User: The target is a transcriptional regulator of the TetR family, a group of DNA-binding proteins that often respond to small molecules. The binder is a minibinder of 63 residues.
Target sequence: MSELPPDVVLLWGLQNESRRGPKPSLSIEDITQAAIELADAEGLAAVSMARVAERLGNSTMALYRHVKSKDELLTLMSDAALEQPDPLPEGVDWRTGLTFWADNVLTVIRRHRWYAQLPIPGPPTGPKNLAWFDAALGALADTGLSEEAKVGVVMGLITYVQGEVRLSLDLAAGFADNPEAFSRYGATLARVVDPRRLPALARVLEAGVFQPDLEFEQSGDADFDFGLQLYLDGIANFIERTCQDGADPAPAPGAES
Starting binder sequence: GRERALEVIAEIFADPDIAATPERIFDAFQRTIDVVKKVDDKKERLQLHLLFIRELRKARAAR

Folding the sequences together gives this model.
């Protein structure tokens, strides 16, 4: 019998029937939720099997019966923290739908500051991750894209959102710790950038891109929105070239001449 | 048209609790779609939807 991967068995609650005694009073869901609450309150570094057990009023041994390692616990947390995606109203176009989807992901990830610190383990396999994956694929349902192309678009979008959120959170934390480093970045680069060796960066500095000003107080949201819409511009162009040309039967070429 | 769509979006986000539940967000989004579909220009429709989503982000952040 072909066995499912251990992480899939864990995430979907497909543990076999080898449990024959009374049902345990402690569930994987209880353990996972306590870990999420601990991470929300104290950060990811505070999460350990012992700390989660303490929070639940249980022995560490009791937790190990359900969750075999901290790595498994992190896997469970990475799925449970996502919650269900907000539904798209009927009649929304693909681009508005994906923009809404990306904004929802941003909101959920910001609720759990530690989420962006988790390792990216590979393609999504947990029920919440798959619900979000399905929602994004659903936004593309009426585009005429092949299923392979839809997956490619959504994977690129996921990569963009996760990367931008991680960077944004890292920069926000760095700014809180050392605001002067951010305000001095342009000045620092101006002292080390040689225009003959780094001419493109010199032009960026000359344009004042890294200079602080009052309007620089805009949140990282503008950078997120810019990159997202630039990505979706590319997808819109791809759909236009591919689906409009390939969606219809070839027209009758001699009908007009 | 565009002016009516802008009025509806402003009315939606005058409610400080608009982002309190998924049901309220869904209803607000549906109201926006219904009025934006009456705007003839495709680019303007996109801009109005982007405005709605940006205002929603602000509303969520204020909670």
Where on the target does the binder sit?

Expert: On a patch made of a proline-rich loop (target Asp86 to Asp93), the helix after it (Thr96 to Arg110) and part of a later helix (Asp221 to Gln229). The binder covers it with its helices 2 and 3. Helix 2 lays Ile25, Phe26, Phe29 and Ile33 against the loop and target Phe100, while helix 3 brings Arg54, Arg57 and Arg60 to target acids. Both the structures and the verdicts on binding are computed estimates of interface quality, with no experiment behind them.

User: Leu50 is in binder helix 3. Would L50R tighten or loosen the grip on the target?

Expert: Loosen it, by a large predicted margin. Leu50 packs on target Thr99 and Gln229; Arg50 keeps only Gln229, and binder Gln30 loses Pro89. A charged side chain probably replaces the greasy leucine poorly here. The starting design remains the best design so far.

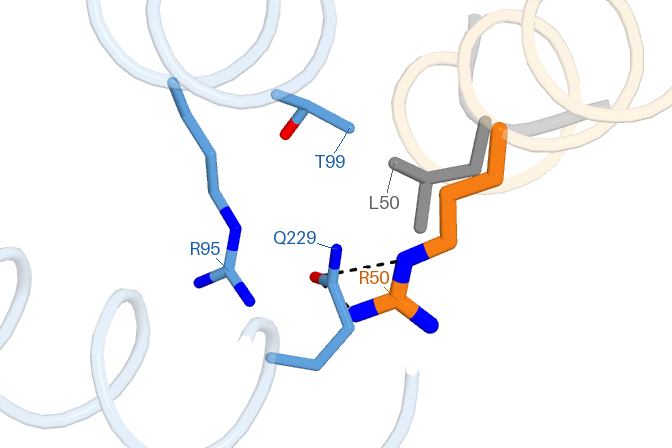
Binder L50R near target Arg95, Thr99 and Gln229, with the old side chain gray, the new one orange and the target blue. Throughout, dashed lines are the polar contacts of just the one model drawn; a bond that most other predictions lack is treated as absent in the text.

User: Does F29N, in helix 2, cost us anything in binding to the target?

Expert: Yes, a large loss is predicted. Phe29 packs on target Pro89, Thr96 and Phe100, but with Asn29 the model finds no placement it can trust. Asparagine is smaller and polar, so it likely cannot replace that greasy contact. The mutation is dropped.

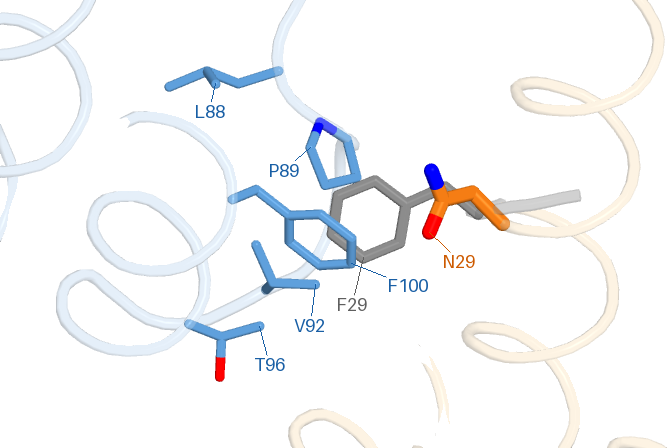
Binder F29N near target Leu88, Pro89, Val92, Thr96 and Phe100.

User: Kindly let me know what you would expect F29M and L50H together to do to the strength of binding, if anything.

Expert: Probably weaken it a lot. Phe29 gives up its aromatic ring and Leu50 its greasy side chain, and neither Met29 nor His50 gets a dependable position against the target. The pair can't tell us which mutation does the harm. The starting design still leads.

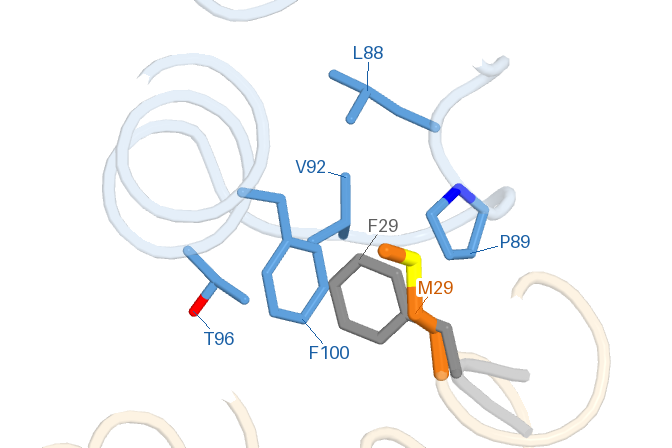
Binder F29M near target Leu88, Pro89, Val92, Thr96 and Phe100.

User: Leu46 is in helix 3 and packs on target Arg95. Would L46D tighten or loosen the grip?

Expert: Tighten it, the predictions say, by a clear margin. Asp46 gives up the packing on Arg95 and sits near target Asp93, a like charge that should not help. Elsewhere, Phe26 gains Leu88 and His49 gains a hydrogen bond to Thr96, while Ile33 loses Pro89 and Leu50 loses Thr99. These contacts explain the gain only in part. L46D is carried forward into the best design so far.

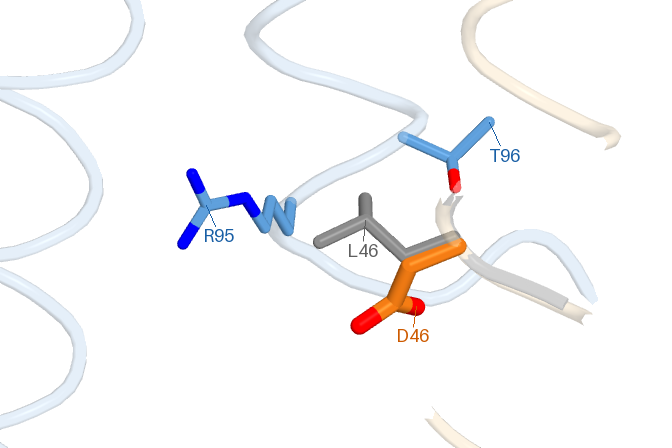
Binder L46D near target Arg95 and Thr96.

User: With Asp46 in place, does H49Y, also in helix 3, cost us anything?

Expert: No predicted cost; binding holds at about the same level. His49 both packs on target Thr96 and hydrogen-bonds to it; Tyr49 keeps the packing but loses the bond. Phe29 picks up Leu88 and Ile33 regains Pro89, while Gln30 loses Pro89, so the changes may roughly cancel. With no gain, His49 stays.

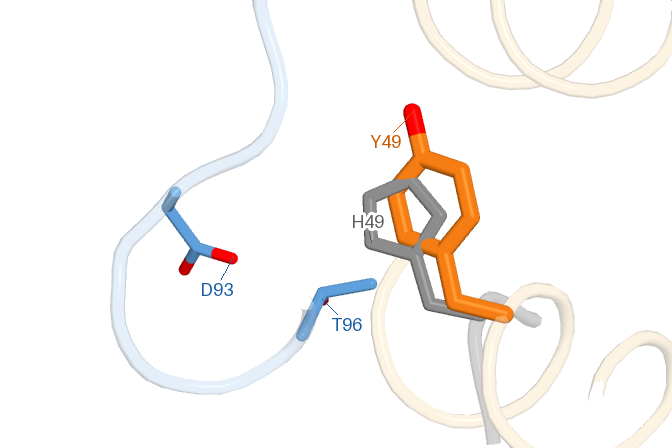
Binder H49Y near target Asp93 and Thr96.

User: What would you expect from F26G plus F29Y, both in helix 2?

Expert: A large drop in predicted binding strength. Phe26 packs on target Pro87, Leu88 and Pro89, and Phe29 on Pro89, Thr96 and Phe100. After the change neither position is modelled reliably. Glycine has no side chain to pack, and tyrosine adds a polar hydroxyl, but their effects can't be separated. Both are left out.

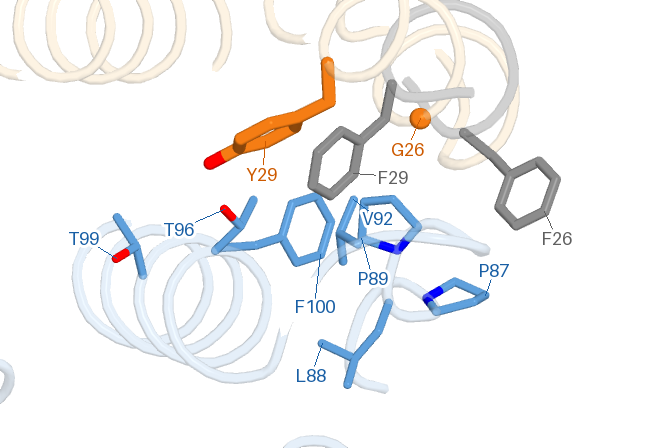
Binder F26G and F29Y near target residues including Pro87, Leu88, Pro89, Thr96 and Phe100.

User: Back to position 50. Would L50F tighten or loosen the grip?

Expert: Loosen it, according to the predictions, though less drastically than L50R did in the starting design. Leu50 now packs only on target Gln229, and Phe50 adds Thr99. Phe26 loses Leu88, and Arg60 trades packing on Asn104 for a hydrogen bond to it. More contact at position 50 comes with a worse result, which these contacts don't explain. Leu50 stays.

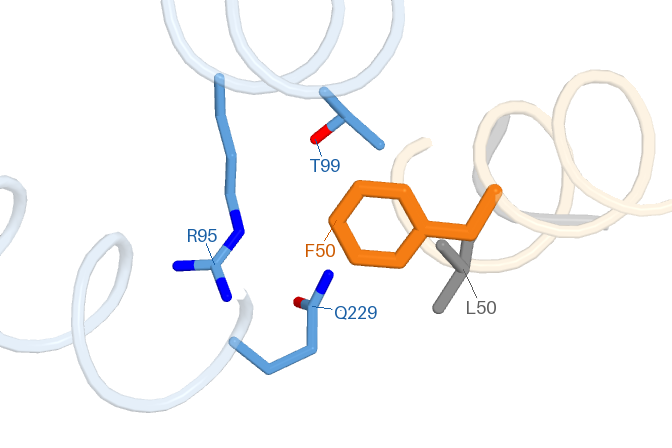
Binder L50F near target Arg95, Thr99 and Gln229.

User: Do F26L and I33V, both in helix 2, cost us anything together?

Expert: No, the pair is predicted to gain binding, by a clear margin. Leu26 keeps target Pro87 and Pro89 but lets go of Leu88, and Val33 still packs on Val92. Gln30 gains a hydrogen bond from its side chain to the backbone of Glu90, while Arg57 loses Leu106. The smaller side chains may let helix 2 settle better, but the credit can't be divided. Both join L46D in the best design so far.

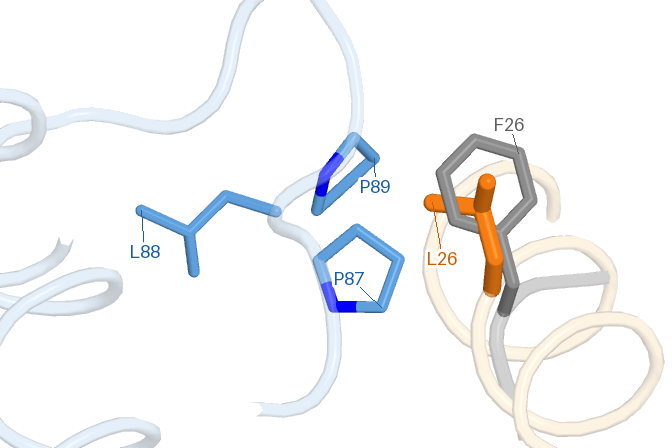
Binder F26L near target Pro87, Leu88 and Pro89.

User: What would you expect A28G, in helix 2, and L50R to do to binding now?

Expert: Probably nothing much. Position 28 has no steady target contact before or after. Arg50 still packs on target Gln229, as Leu50 does, though Arg54 loses its salt bridge with Asp225. L50R looked far worse in the starting design, where it lost Thr99; here Leu50 has already given up that contact, so there may be less to lose. The best design so far is unchanged.

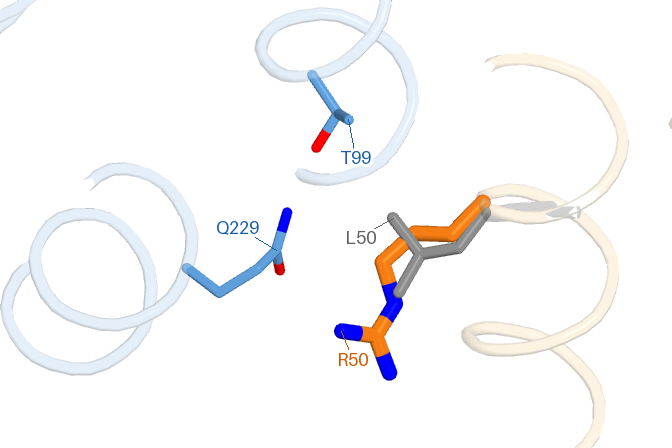
Binder L50R near target Thr99 and Gln229.

User: Would Q30N in helix 2 and R54Y in helix 3 tighten or loosen the grip?

Expert: Loosen it, with a large predicted drop. Gln30 packs on target Pro89 and hydrogen-bonds to the backbone of Glu90; the shorter Asn30 just grazes Pro89. Arg54 has a salt bridge with Asp225, which uncharged Tyr54 cannot make. Lys42 gains a salt bridge with Asp93, but Ile25 loses Phe100 and Val33 loses Val92. The two mutations can't be judged separately, and neither is kept.

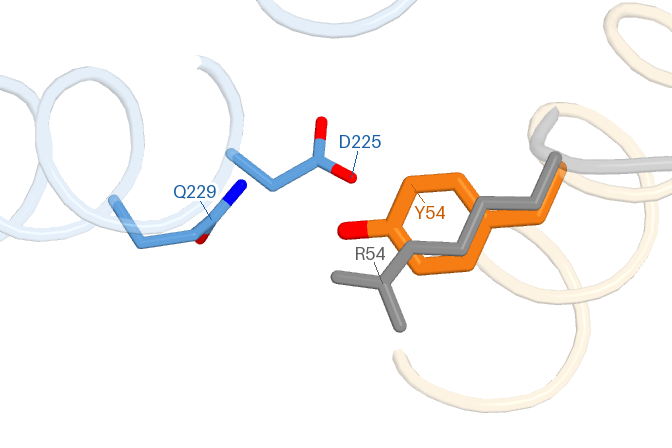
Binder R54Y near target Asp225 and Gln229.

User: Does pairing F29Y with Q30N cost us anything?

Expert: Yes, much of the predicted binding is lost. Phe29 now packs on target Pro89, Val92, Thr96 and Phe100, beside Gln30 with its bond to Glu90. With Tyr29 and Asn30, the model no longer places either one convincingly. The added hydroxyl and the shorter amide may both hurt, but the pair doesn't show which matters more. Phe29 and Gln30 stay.

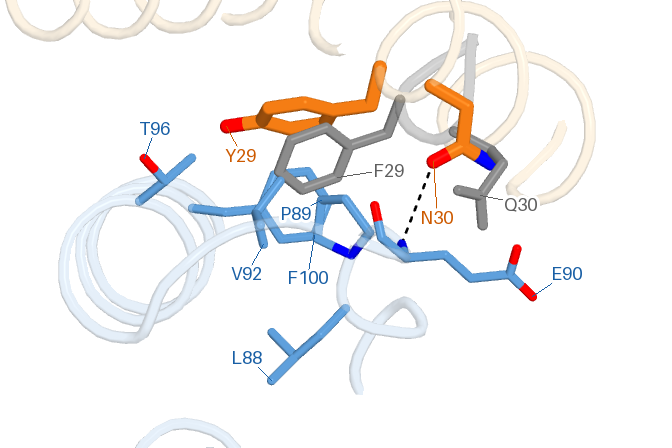
Binder F29Y and Q30N near target residues including Pro89, Glu90, Val92, Thr96 and Phe100.

User: And L26S with F29S?

Expert: Another large loss in predicted binding. Ser26 loses target Pro87 and Pro89, and Ser29 keeps only Phe100. Ile25 and Leu56 also lose Phe100, despite a new salt bridge from Lys42 to Asp93. Small, polar serines likely leave the greasy surface poorly covered, though the blame is shared. The best design so far stands.

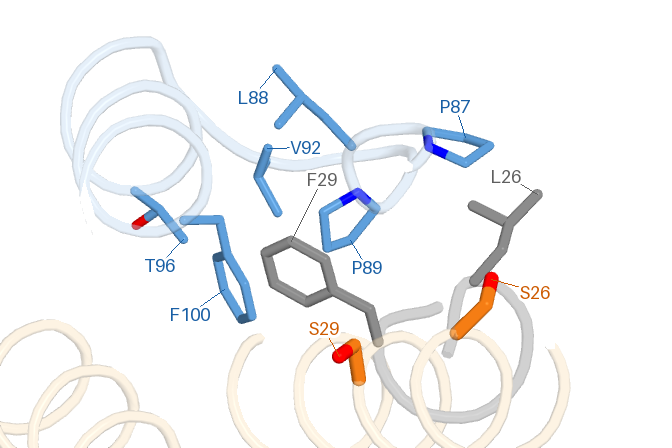
Binder L26S and F29S near target residues including Pro87, Pro89, Val92, Thr96 and Phe100.

User: Would H49R and L56V, both in helix 3, tighten or loosen the grip?

Expert: Loosen it greatly, by prediction. His49 packs on and hydrogen-bonds to target Thr96, and Leu56 packs on Phe100; neither replacement gets a reliable position. Arg49 adds charge near target Arg95, which may repel it, while Val56 is smaller than leucine. Which one does the damage is unknown, so both are dropped.

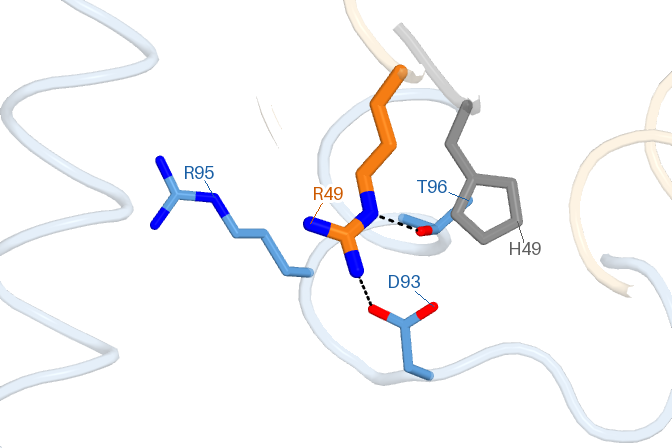
Binder H49R near target Asp93, Arg95 and Thr96.

User: Does F29M alone cost us anything?

Expert: Yes, a large loss is predicted, and this time position 29 is the only change. Met29 holds on to target Pro89 and Phe100 but loses Val92 and Thr96. Val33 gains Pro89 and Phe100, yet Ile25 loses Phe100 and His49 its hydrogen bond to Thr96. Methionine is greasy but not aromatic, so the ring itself probably matters. Phe29 stays.

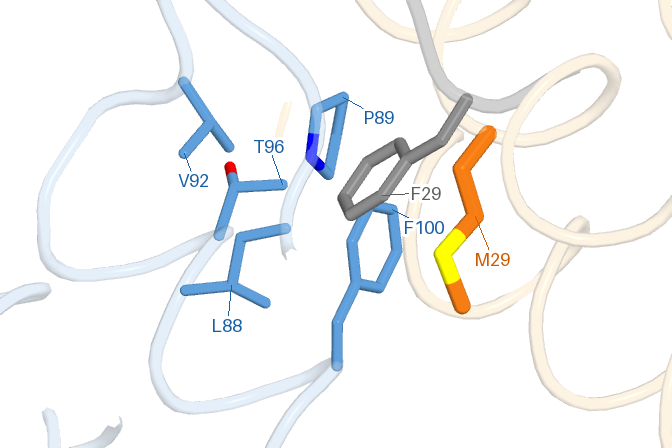
Binder F29M near target Leu88, Pro89, Val92, Thr96 and Phe100.

User: What would you expect A28G alone to do to the strength of binding?

Expert: Probably nothing. Neither Ala28 nor Gly28 has a steady contact with the target, which fits the flat predicted result. Ala28 is kept.

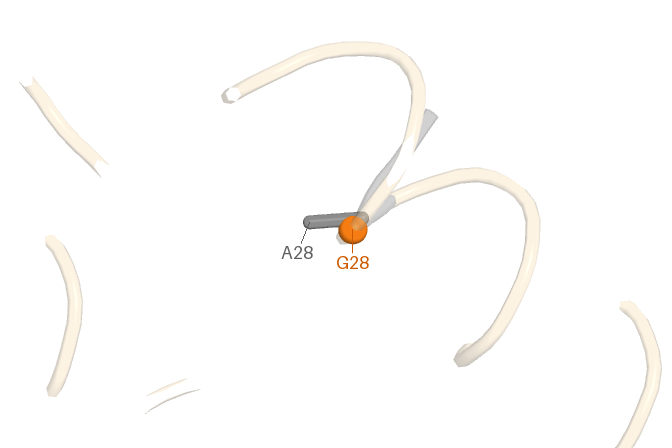
Binder A28G, with no target residue close enough to be drawn.

User: Would L50E tighten or loosen the grip?

Expert: Loosen it, and by a lot, in the predictions. Leu50 packs on target Gln229, while Glu50 makes only faint contact with Gln229 and Arg95. Ile25 also loses Phe100, and both Phe29 and Val33 lose Val92. The acid seems to fill this spot poorly, whereas Arg50 at least kept its packing on Gln229. Leu50 stays.

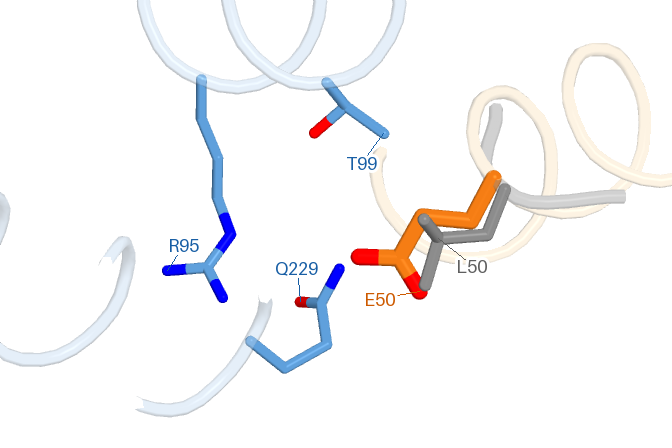
Binder L50E near target Arg95, Thr99 and Gln229.

User: Which design comes out best overall?

Expert: The one carrying L46D, F26L and I33V, predicted to bind far better than the starting design.
Best binder sequence: GRERALEVIAEIFADPDIAATPERILDAFQRTVDVVKKVDDKKERDQLHLLFIRELRKARAAR

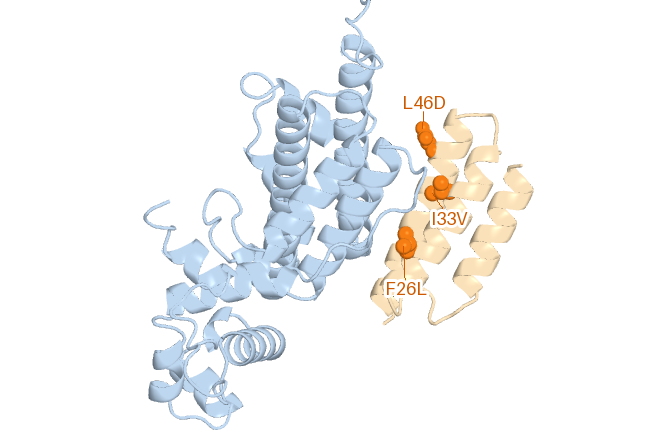
The whole complex, with the target pale blue, the binder pale orange and the side chains that differ from the start shown as orange spheres.

User: So what does this target want from a binder?

Expert: Above all, the predictions favor phenylalanine at position 29, against target Pro89, Val92, Thr96 and Phe100. Asparagine and methionine each fail there alone, and tyrosine and serine fail in pairs. Around it, the greasy residues Ile25, Leu26, Val33, Ile53 and Leu56 cover the loop and Phe100. Leu26 and Val33 are favored as a pair, not proven singly.

At position 50, leucine is the safest choice: phenylalanine and glutamate look worse, and arginine is harmful in one background but neutral in another. Aspartate at 46 is favored, for reasons the contacts leave partly open. Position 49 accepts histidine or tyrosine against Thr96, while arginine is doubtful, having been tried only alongside L56V.

Gln30 reaches the backbone of Glu90, and shortening it is risky, though it was never tested alone. Arg54, Arg57 and Arg60 suit the target's acids at 86, 103, 221 and 225. Of these only Arg54 was changed, again in a pair, and losing its salt bridge carried no predicted cost in another design. Avoid small or polar side chains at the greasy center, and expect little from position 28, which doesn't touch the target.